# Mutational analysis of a nanobody designed against MCM7

The target was the MCM7 factor from Neognathae.

Target sequence: ITDTHTGEALRLLEASRDSLKGDPEPSNRCPRPSEAIFGLLRELGGRGRQLPLPHALQVLGARGFTPGQVRAALAEYQALDVLQVNHNHITFI

Starting nanobody, numbered sequentially along the chain: QVQLQESGGGLVQAGGSLRLSCAASGNIAHNPWNGWYRQAPGKEREFVAAILGPGMTDYADSVKGRFTISRDNAKNTVYLQMNSLKPEDTAVYYCASNLETYWGQGTQVTVSS

A model of the two together, with the target as the first chain:
């Protein structure tokens, strides 16, 4: 994993496996691609409620996420009501 | 007005090849997400292929190994190379940009047996 120089969630992808946070299921210590994607989006959005979609997509592509991973992550988190993807924005709820 | 323009469709025999092009212009010319979708008569539109960056591509299972998506950033153009075409590939093919927020007008691909 080479995406360690941005965002707290992306650093979890490098996985300091020794930094466990009381997770009862050891198989969940490494972030899934969707979790890593959401973390990066949250970092990019900062304290704001909206993040331009083209910008988000550009950063995610630069980090090596595939189109399928990105689509699945956005769908998952939209279904959980933590974000909404609109025409040109991602809106955090 | 028109920000995505498909070309390269047509009539081809089964087993043949076609290359579709999607030229982007205006404010969306540099959008990083590009994809191809298709819609056959009487069917729902379905995903074909997408590209988000170099080597960052996905394909529907039905086209893997036969279709290749690529992007020429200097020309702001996305390509879909379609090989070993089958009659079931017959559809209107649509280019999409910025995930699925911008769409082209579509280009017809007809594969005869």

All structures and binding effects described here were predicted computationally, and none was measured experimentally.

## 1. Ala50Met, Leu52Thr and Tyr102Arg

In terms of binding, the Ala50Met/Leu52Thr/Tyr102Arg mutant was predicted to be severely impaired. In the nanobody's CDR2, Ala50 and Leu52 had rested against target Pro67, while Tyr102 in CDR3 had hydrogen-bonded to target Asn88. The mutant could not be placed reliably. Disturbed packing around the proline was a plausible cause, although the three effects could not be separated.

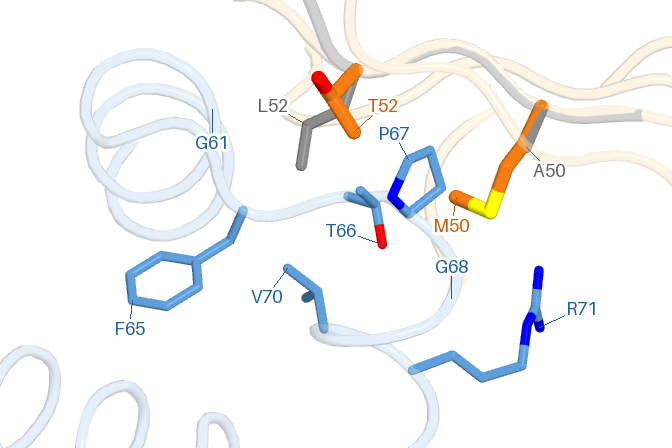
Leu52Thr and Ala50Met on the parent pose near target Gly61, Pro67 and Val70, with old side chains gray, new ones orange and target residues blue. Dashes in these pictures mark polar contacts in a single prediction; the text counts only contacts that most of the models share.

## 2. Leu52Tyr, Asp58Gly and Thr101Val

Much weaker binding was computed for Leu52Tyr with Asp58Gly and Thr101Val. Nanobody Asp58 had hydrogen-bonded to the target's Thr66 and Gly68 backbone, and Thr101 had touched target His87. No dependable pose emerged, but glycine has no side chain to supply those bonds, and tyrosine may have crowded the leucine's site.

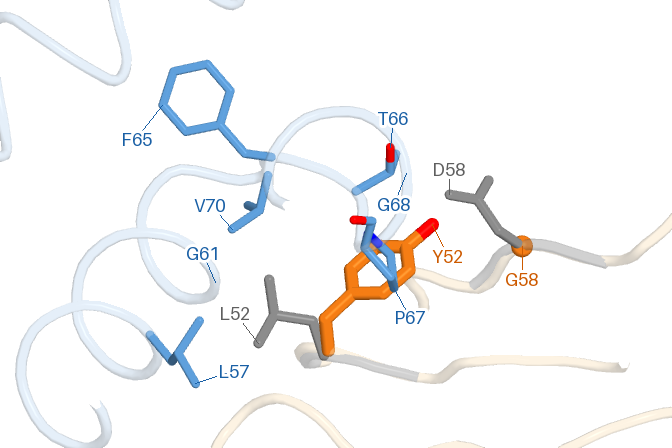
Leu52Tyr and Asp58Gly on the parent pose, with target Leu57, Thr66 and Gly68.

## 3. Trp33Leu, Asp58His and Asn98Tyr

The predicted binding outlook for Trp33Leu, Asp58His and Asn98Tyr was strongly negative. Trp33 in CDR1 had covered target Leu57 and Pro67, and Asn98 in CDR3 had met target Leu53 and Pro54. The mutant's orientation was uncertain. Losing both a broad aromatic surface and the Asp58 carboxylate may have contributed.

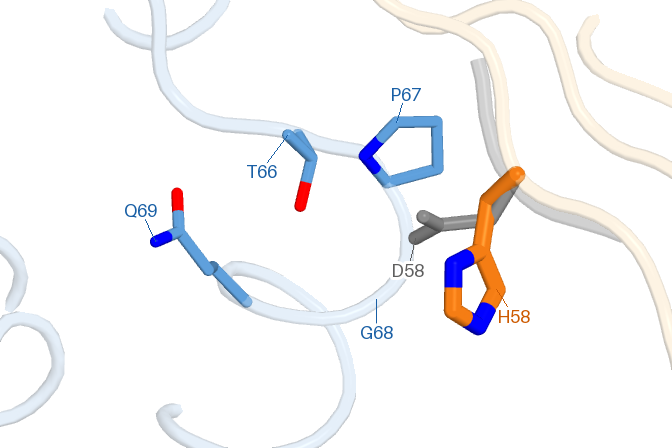
Asp58His on the parent pose, beside target Thr66 to Gln69.

## 4. Leu52Tyr

Leu52Tyr alone was predicted to be highly unfavorable for binding. The nanobody's leucine had fitted among target Leu57, Gly61 and Pro67, a nonpolar patch suited to an aliphatic side chain. No trustworthy complex was obtained with tyrosine, suggesting that its larger, rigid ring matched this surface poorly.

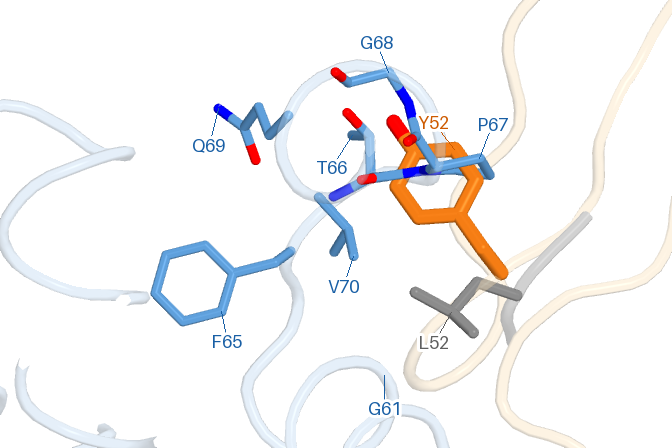
Leu52Tyr on the parent pose, with target Gly61, Pro67 and Val70.

## 5. Asp58Ser

The Asp58Ser mutant was greatly impaired in modelled binding. The nanobody's aspartate had engaged target Thr66 and Gly68 at the start of a helix, where exposed backbone amides generally welcome a negative charge. Serine, shorter and neutral, probably could not serve the same role, although its contacts remained unresolved.

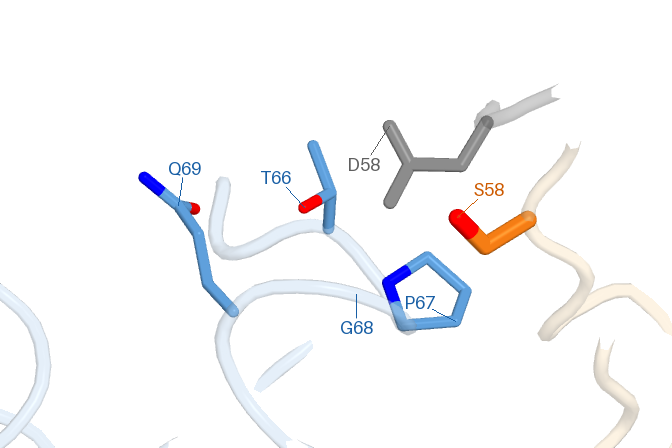
Asp58Ser beside target Thr66, Pro67, Gly68 and Gln69.

## 6. Tyr102Gln

The computation for Tyr102Gln gave weaker binding. The hydrogen bond to target Asn88 disappeared, glutamine found no lasting partner, and the nanobody shifted. Its Trp33 and Ala50 left target Pro67, and its Pro32 left target Gln58. New contacts from Pro32, Trp33 and Met56 to target Leu53, Leu74 and Pro67, respectively, apparently did not compensate.

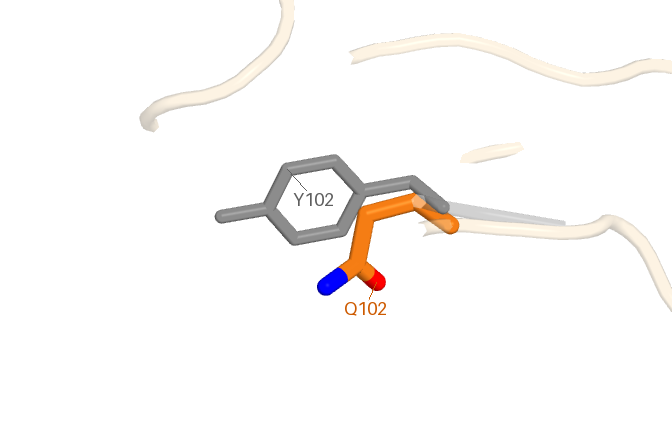
Tyr102Gln, with the parent laid onto the mutant pose and no target residue near enough to draw.

## 7. Asn98Tyr

For Asn98Tyr alone, the expected effect on binding was negative. The nanobody's small asparagine had lain against the helical target residues Leu53 and Pro54. Tyrosine may have been too bulky there, but the mutant was not positioned well enough to confirm this.

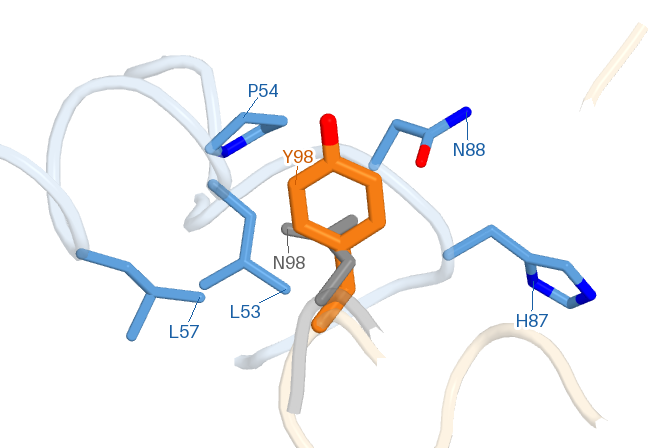
Asn98Tyr on the parent pose, with target Leu53, Pro54 and His87.

## 8. Thr57Asn, Asp58Glu and Glu100Phe

Together, Thr57Asn, Asp58Glu and Glu100Phe were predicted to be unfavorable for binding. Nanobody Thr57 had only grazed target Pro67, and position 58 kept its charge, whereas phenylalanine could not preserve the salt bridge from Glu100 to target Arg71. That loss offered the simplest explanation, though a tentative one given three mutations and no settled pose.

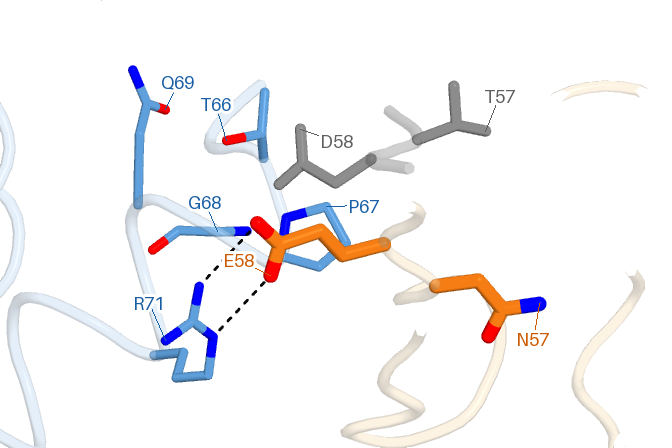
Asp58Glu and Thr57Asn near target Thr66, Pro67, Gly68 and Arg71.

## 9. Leu52Lys, Asp58Glu and Asn98Ser

Binding of the Leu52Lys/Asp58Glu/Asn98Ser mutant was predicted to be badly impaired. Lysine brought a charge to the position that had faced target Leu57 and Pro67, and serine shortened the side chain that had reached target Leu53. The cost of burying that charge may have mattered, but the new arrangement could not be established.

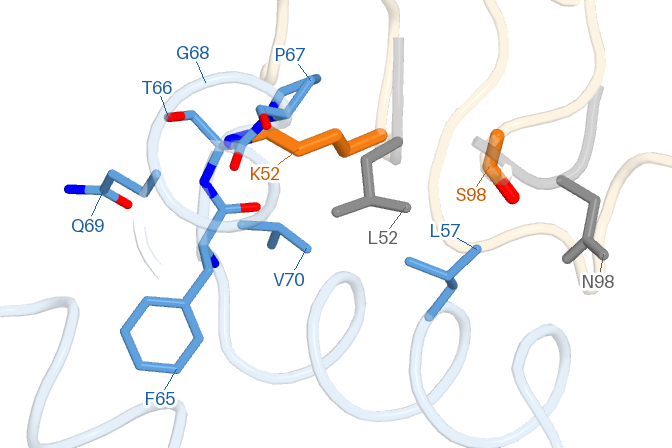
Leu52Lys and Asn98Ser on the parent pose, with target Leu57, Pro67 and Val70.

## 10. Gly55Ser

Tighter binding was computed for Gly55Ser. Neither glycine nor serine at this CDR2 position touched the target consistently, but the neighboring Met56 gained a contact with target Phe65. Because serine restricts the backbone more than glycine does, it may have helped indirectly by steadying the loop. This mutant replaced the starting design as the parent sequence.

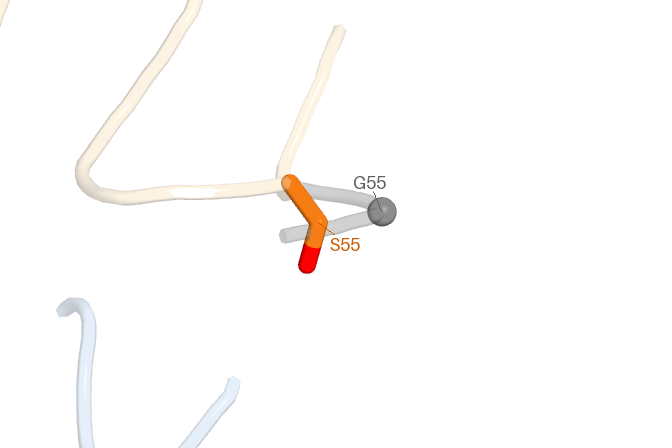
Gly55Ser, with no target residue close enough to be shown.

## 11. Leu52Ile

The modelled binding outlook for Leu52Ile was sharply negative. In the new parent sequence, Leu52 had nestled among target Leu57, Gly61, Pro67 and Val70. Isoleucine retains leucine's size and nonpolar character but branches closer to the backbone. Its failure to yield a credible pose suggested that shape mattered here, beyond hydrophobicity alone.

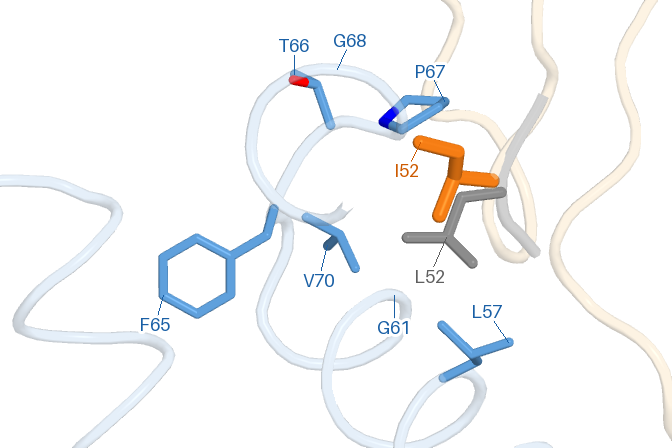
Leu52Ile on the parent pose, among target Leu57, Gly61, Pro67 and Val70.

## 12. Glu100Lys

Glu100Lys was very unfavorable for predicted binding. It replaced the acidic partner of target Arg71 with a positive side chain, and no well-defined complex resulted. Exchanging a salt bridge for likely repulsion would explain this, in keeping with the earlier decline of the mutant containing Glu100Phe.

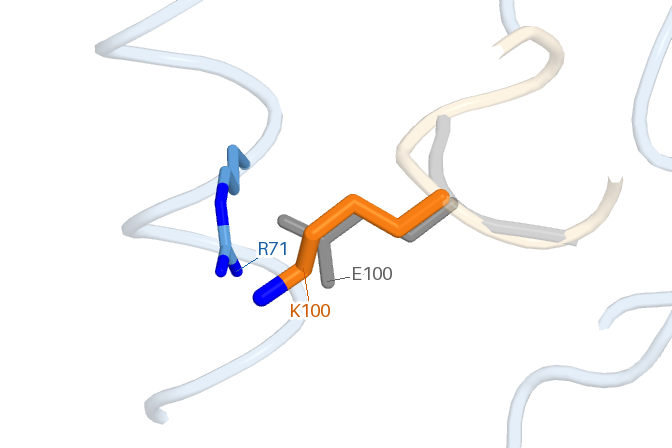
Glu100Lys on the parent pose, beside target Arg71.

## 13. Pro32Ser, Ile51Asn and Glu100Tyr

The mutant carrying Pro32Ser, Ile51Asn and Glu100Tyr was heavily impaired in computed binding. Nanobody Pro32 had leaned on target Pro54, Leu57 and Gln58, while Ile51 had scarcely reached target Pro67. The mutant's placement was unclear. Removing the charge that paired with target Arg71 was again a possible cause, as was a more flexible CDR1.

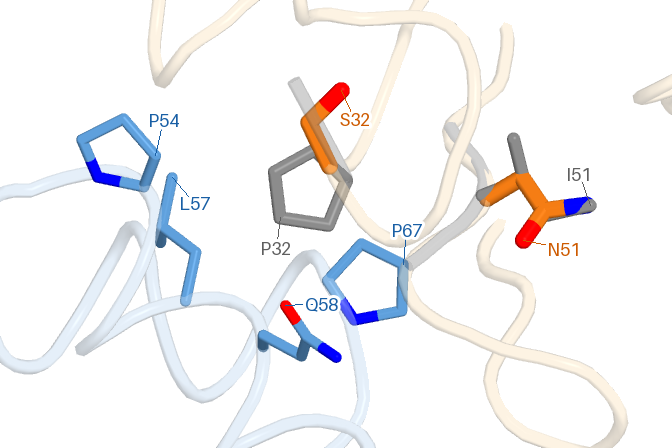
Pro32Ser and Ile51Asn on the parent pose, with target Pro54, Leu57, Gln58 and Pro67.

## 14. Ala29Leu, Asp58Glu and Asn98Ile

For Ala29Leu, Asp58Glu and Asn98Ile, the computation gave much tighter binding. Nanobody Glu58 kept the hydrogen bonds to target Thr66 and Gly68 and added packing against Pro67. Asn98 had touched target Leu53 and bonded to the His87 backbone, whereas Ile98 lay against target Leu57 and Arg71. Nanobody position 29 made no persistent contact before or after.

Elsewhere, nanobody Leu99 gained target Ala75 and Val85, and Asn27 gained target His87. Contacts from Pro32, Met56 and Thr101 to target Gln58, Phe65 and His87, respectively, were lost. Better nonpolar packing by CDR3 was a reasonable interpretation, but no mutation could be credited alone, and Asp58Glu had also appeared in two poorer mutants. All three joined Gly55Ser in the parent sequence.

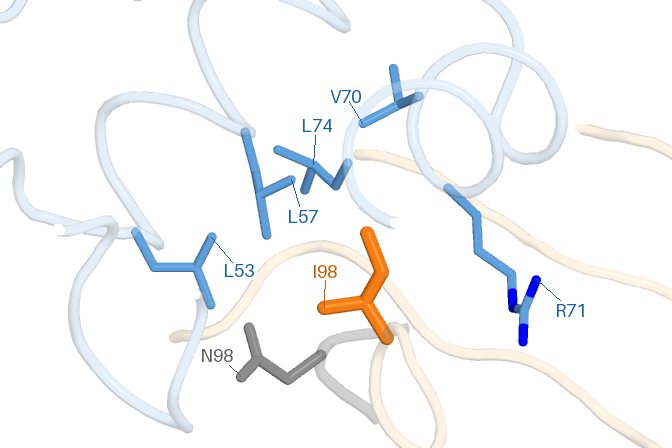
Asn98Ile near target Leu53, Leu57 and Arg71, with the earlier nanobody laid onto the mutant pose.

## 15. Asn31Trp, Met56Tyr and Tyr102Thr

The binding outlook predicted for Asn31Trp, Met56Tyr and Tyr102Thr was strongly negative. Nanobody Asn31 had hydrogen-bonded to the backbone of target His87, against which Tyr102 also rested, and Met56 had lain along target Gly64 and Thr66. Two bulkier side chains and one smaller may have disturbed both loop regions, although no reliable structure showed how.

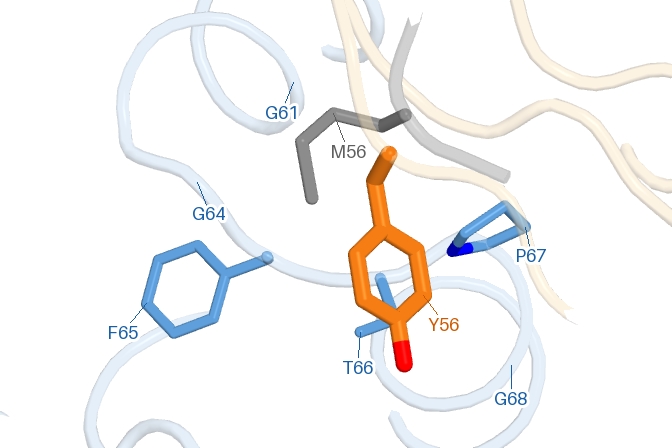
Met56Tyr on the parent pose, near target Gly64, Phe65 and Thr66.

## 16. Pro32Val, Thr57Ile and Tyr102Phe

Combining Pro32Val, Thr57Ile and Tyr102Phe was modelled as highly unfavorable for binding. Val32 kept target Pro54 but lost Leu57, Phe102 no longer held target His87, and Ile57, like threonine, only brushed target Pro67. That proline also lost its contact with nanobody Ala50 and its backbone hydrogen bond with Trp33. These losses seemingly outweighed new contacts from nanobody Val2 and the Asn27 backbone around target His87 and Asn88.

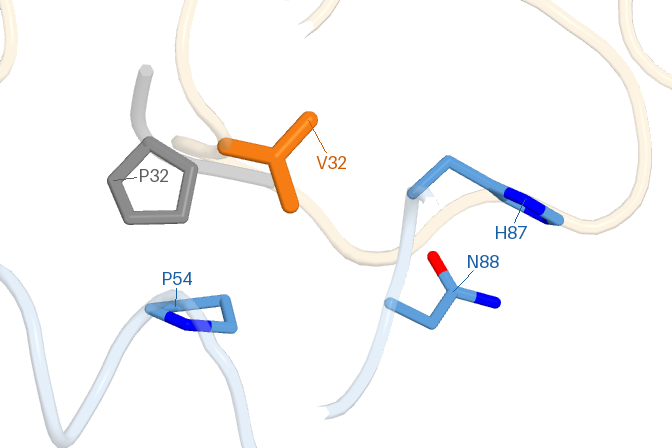
Pro32Val near target Pro54, His87 and Asn88, with the parent laid onto the mutant pose.

## 17. Pro32Tyr, Glu58Asp and Ile98Asp

In predicted binding, the Pro32Tyr/Glu58Asp/Ile98Asp mutant was severely impaired. Tyr32 touched target Pro54 and Asn88 but not Leu57. Asp58 retained target Pro67 and Gly68 but lost the Thr66 hydrogen bond, and Asp98 gave up the packing against target Leu57 and Arg71. Nanobody Asn27 and Leu99 also parted from target His87 and Ala75, respectively. Reduced nonpolar coverage probably contributed, and the parent sequence was retained.

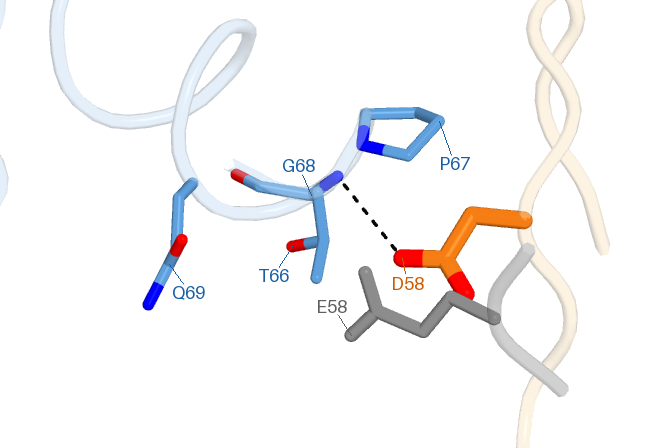
Glu58Asp beside target Thr66, Pro67, Gly68 and Gln69.

## The resulting design and the target's preferences

The best design carried Ala29Leu, Gly55Ser, Asp58Glu and Asn98Ile. It was predicted to bind far better than the starting nanobody, with a confidently modelled interface.

Final sequence: QVQLQESGGGLVQAGGSLRLSCAASGNILHNPWNGWYRQAPGKEREFVAAILGPSMTEYADSVKGRFTISRDNAKNTVYLQMNSLKPEDTAVYYCASILETYWGQGTQVTVSS

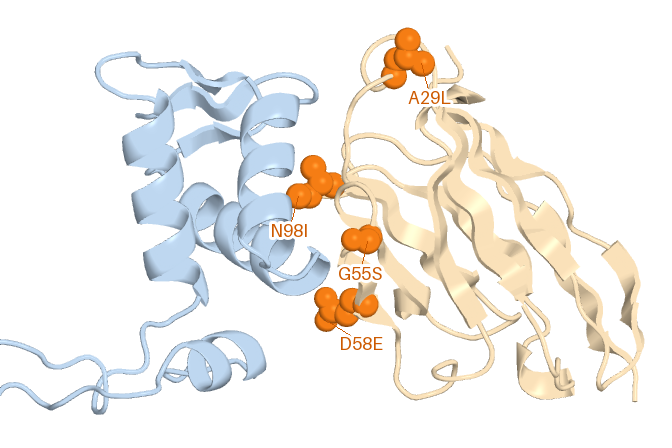
The final complex, with the target pale blue, the nanobody pale orange and side chains differing from the start as orange spheres.

The predictions favored close nonpolar coverage of target Leu57 and Pro67, provided by nanobody Pro32, Trp33, Ala50, Leu52 and Ile98, with Leu99 extending onto target Leu74, Ala75 and Val85. They also favored two acidic nanobody residues: Glu58 at the helix start by target Thr66 and Gly68, and Glu100 opposite target Arg71. At the margins, Asn31 and Tyr102 met target His87, Met56 met target Gly64 and Thr66, and serine was preferred to glycine at nanobody position 55.

Single mutations argued against tyrosine or isoleucine at nanobody position 52, serine at 58, tyrosine at 98, lysine at 100 and glutamine at 102, whereas Leu29, Glu58 and Ile98 were supported only as a group. Overall, the predictions favored keeping leucine at 52 and both negative charges, with an aliphatic side chain at 98.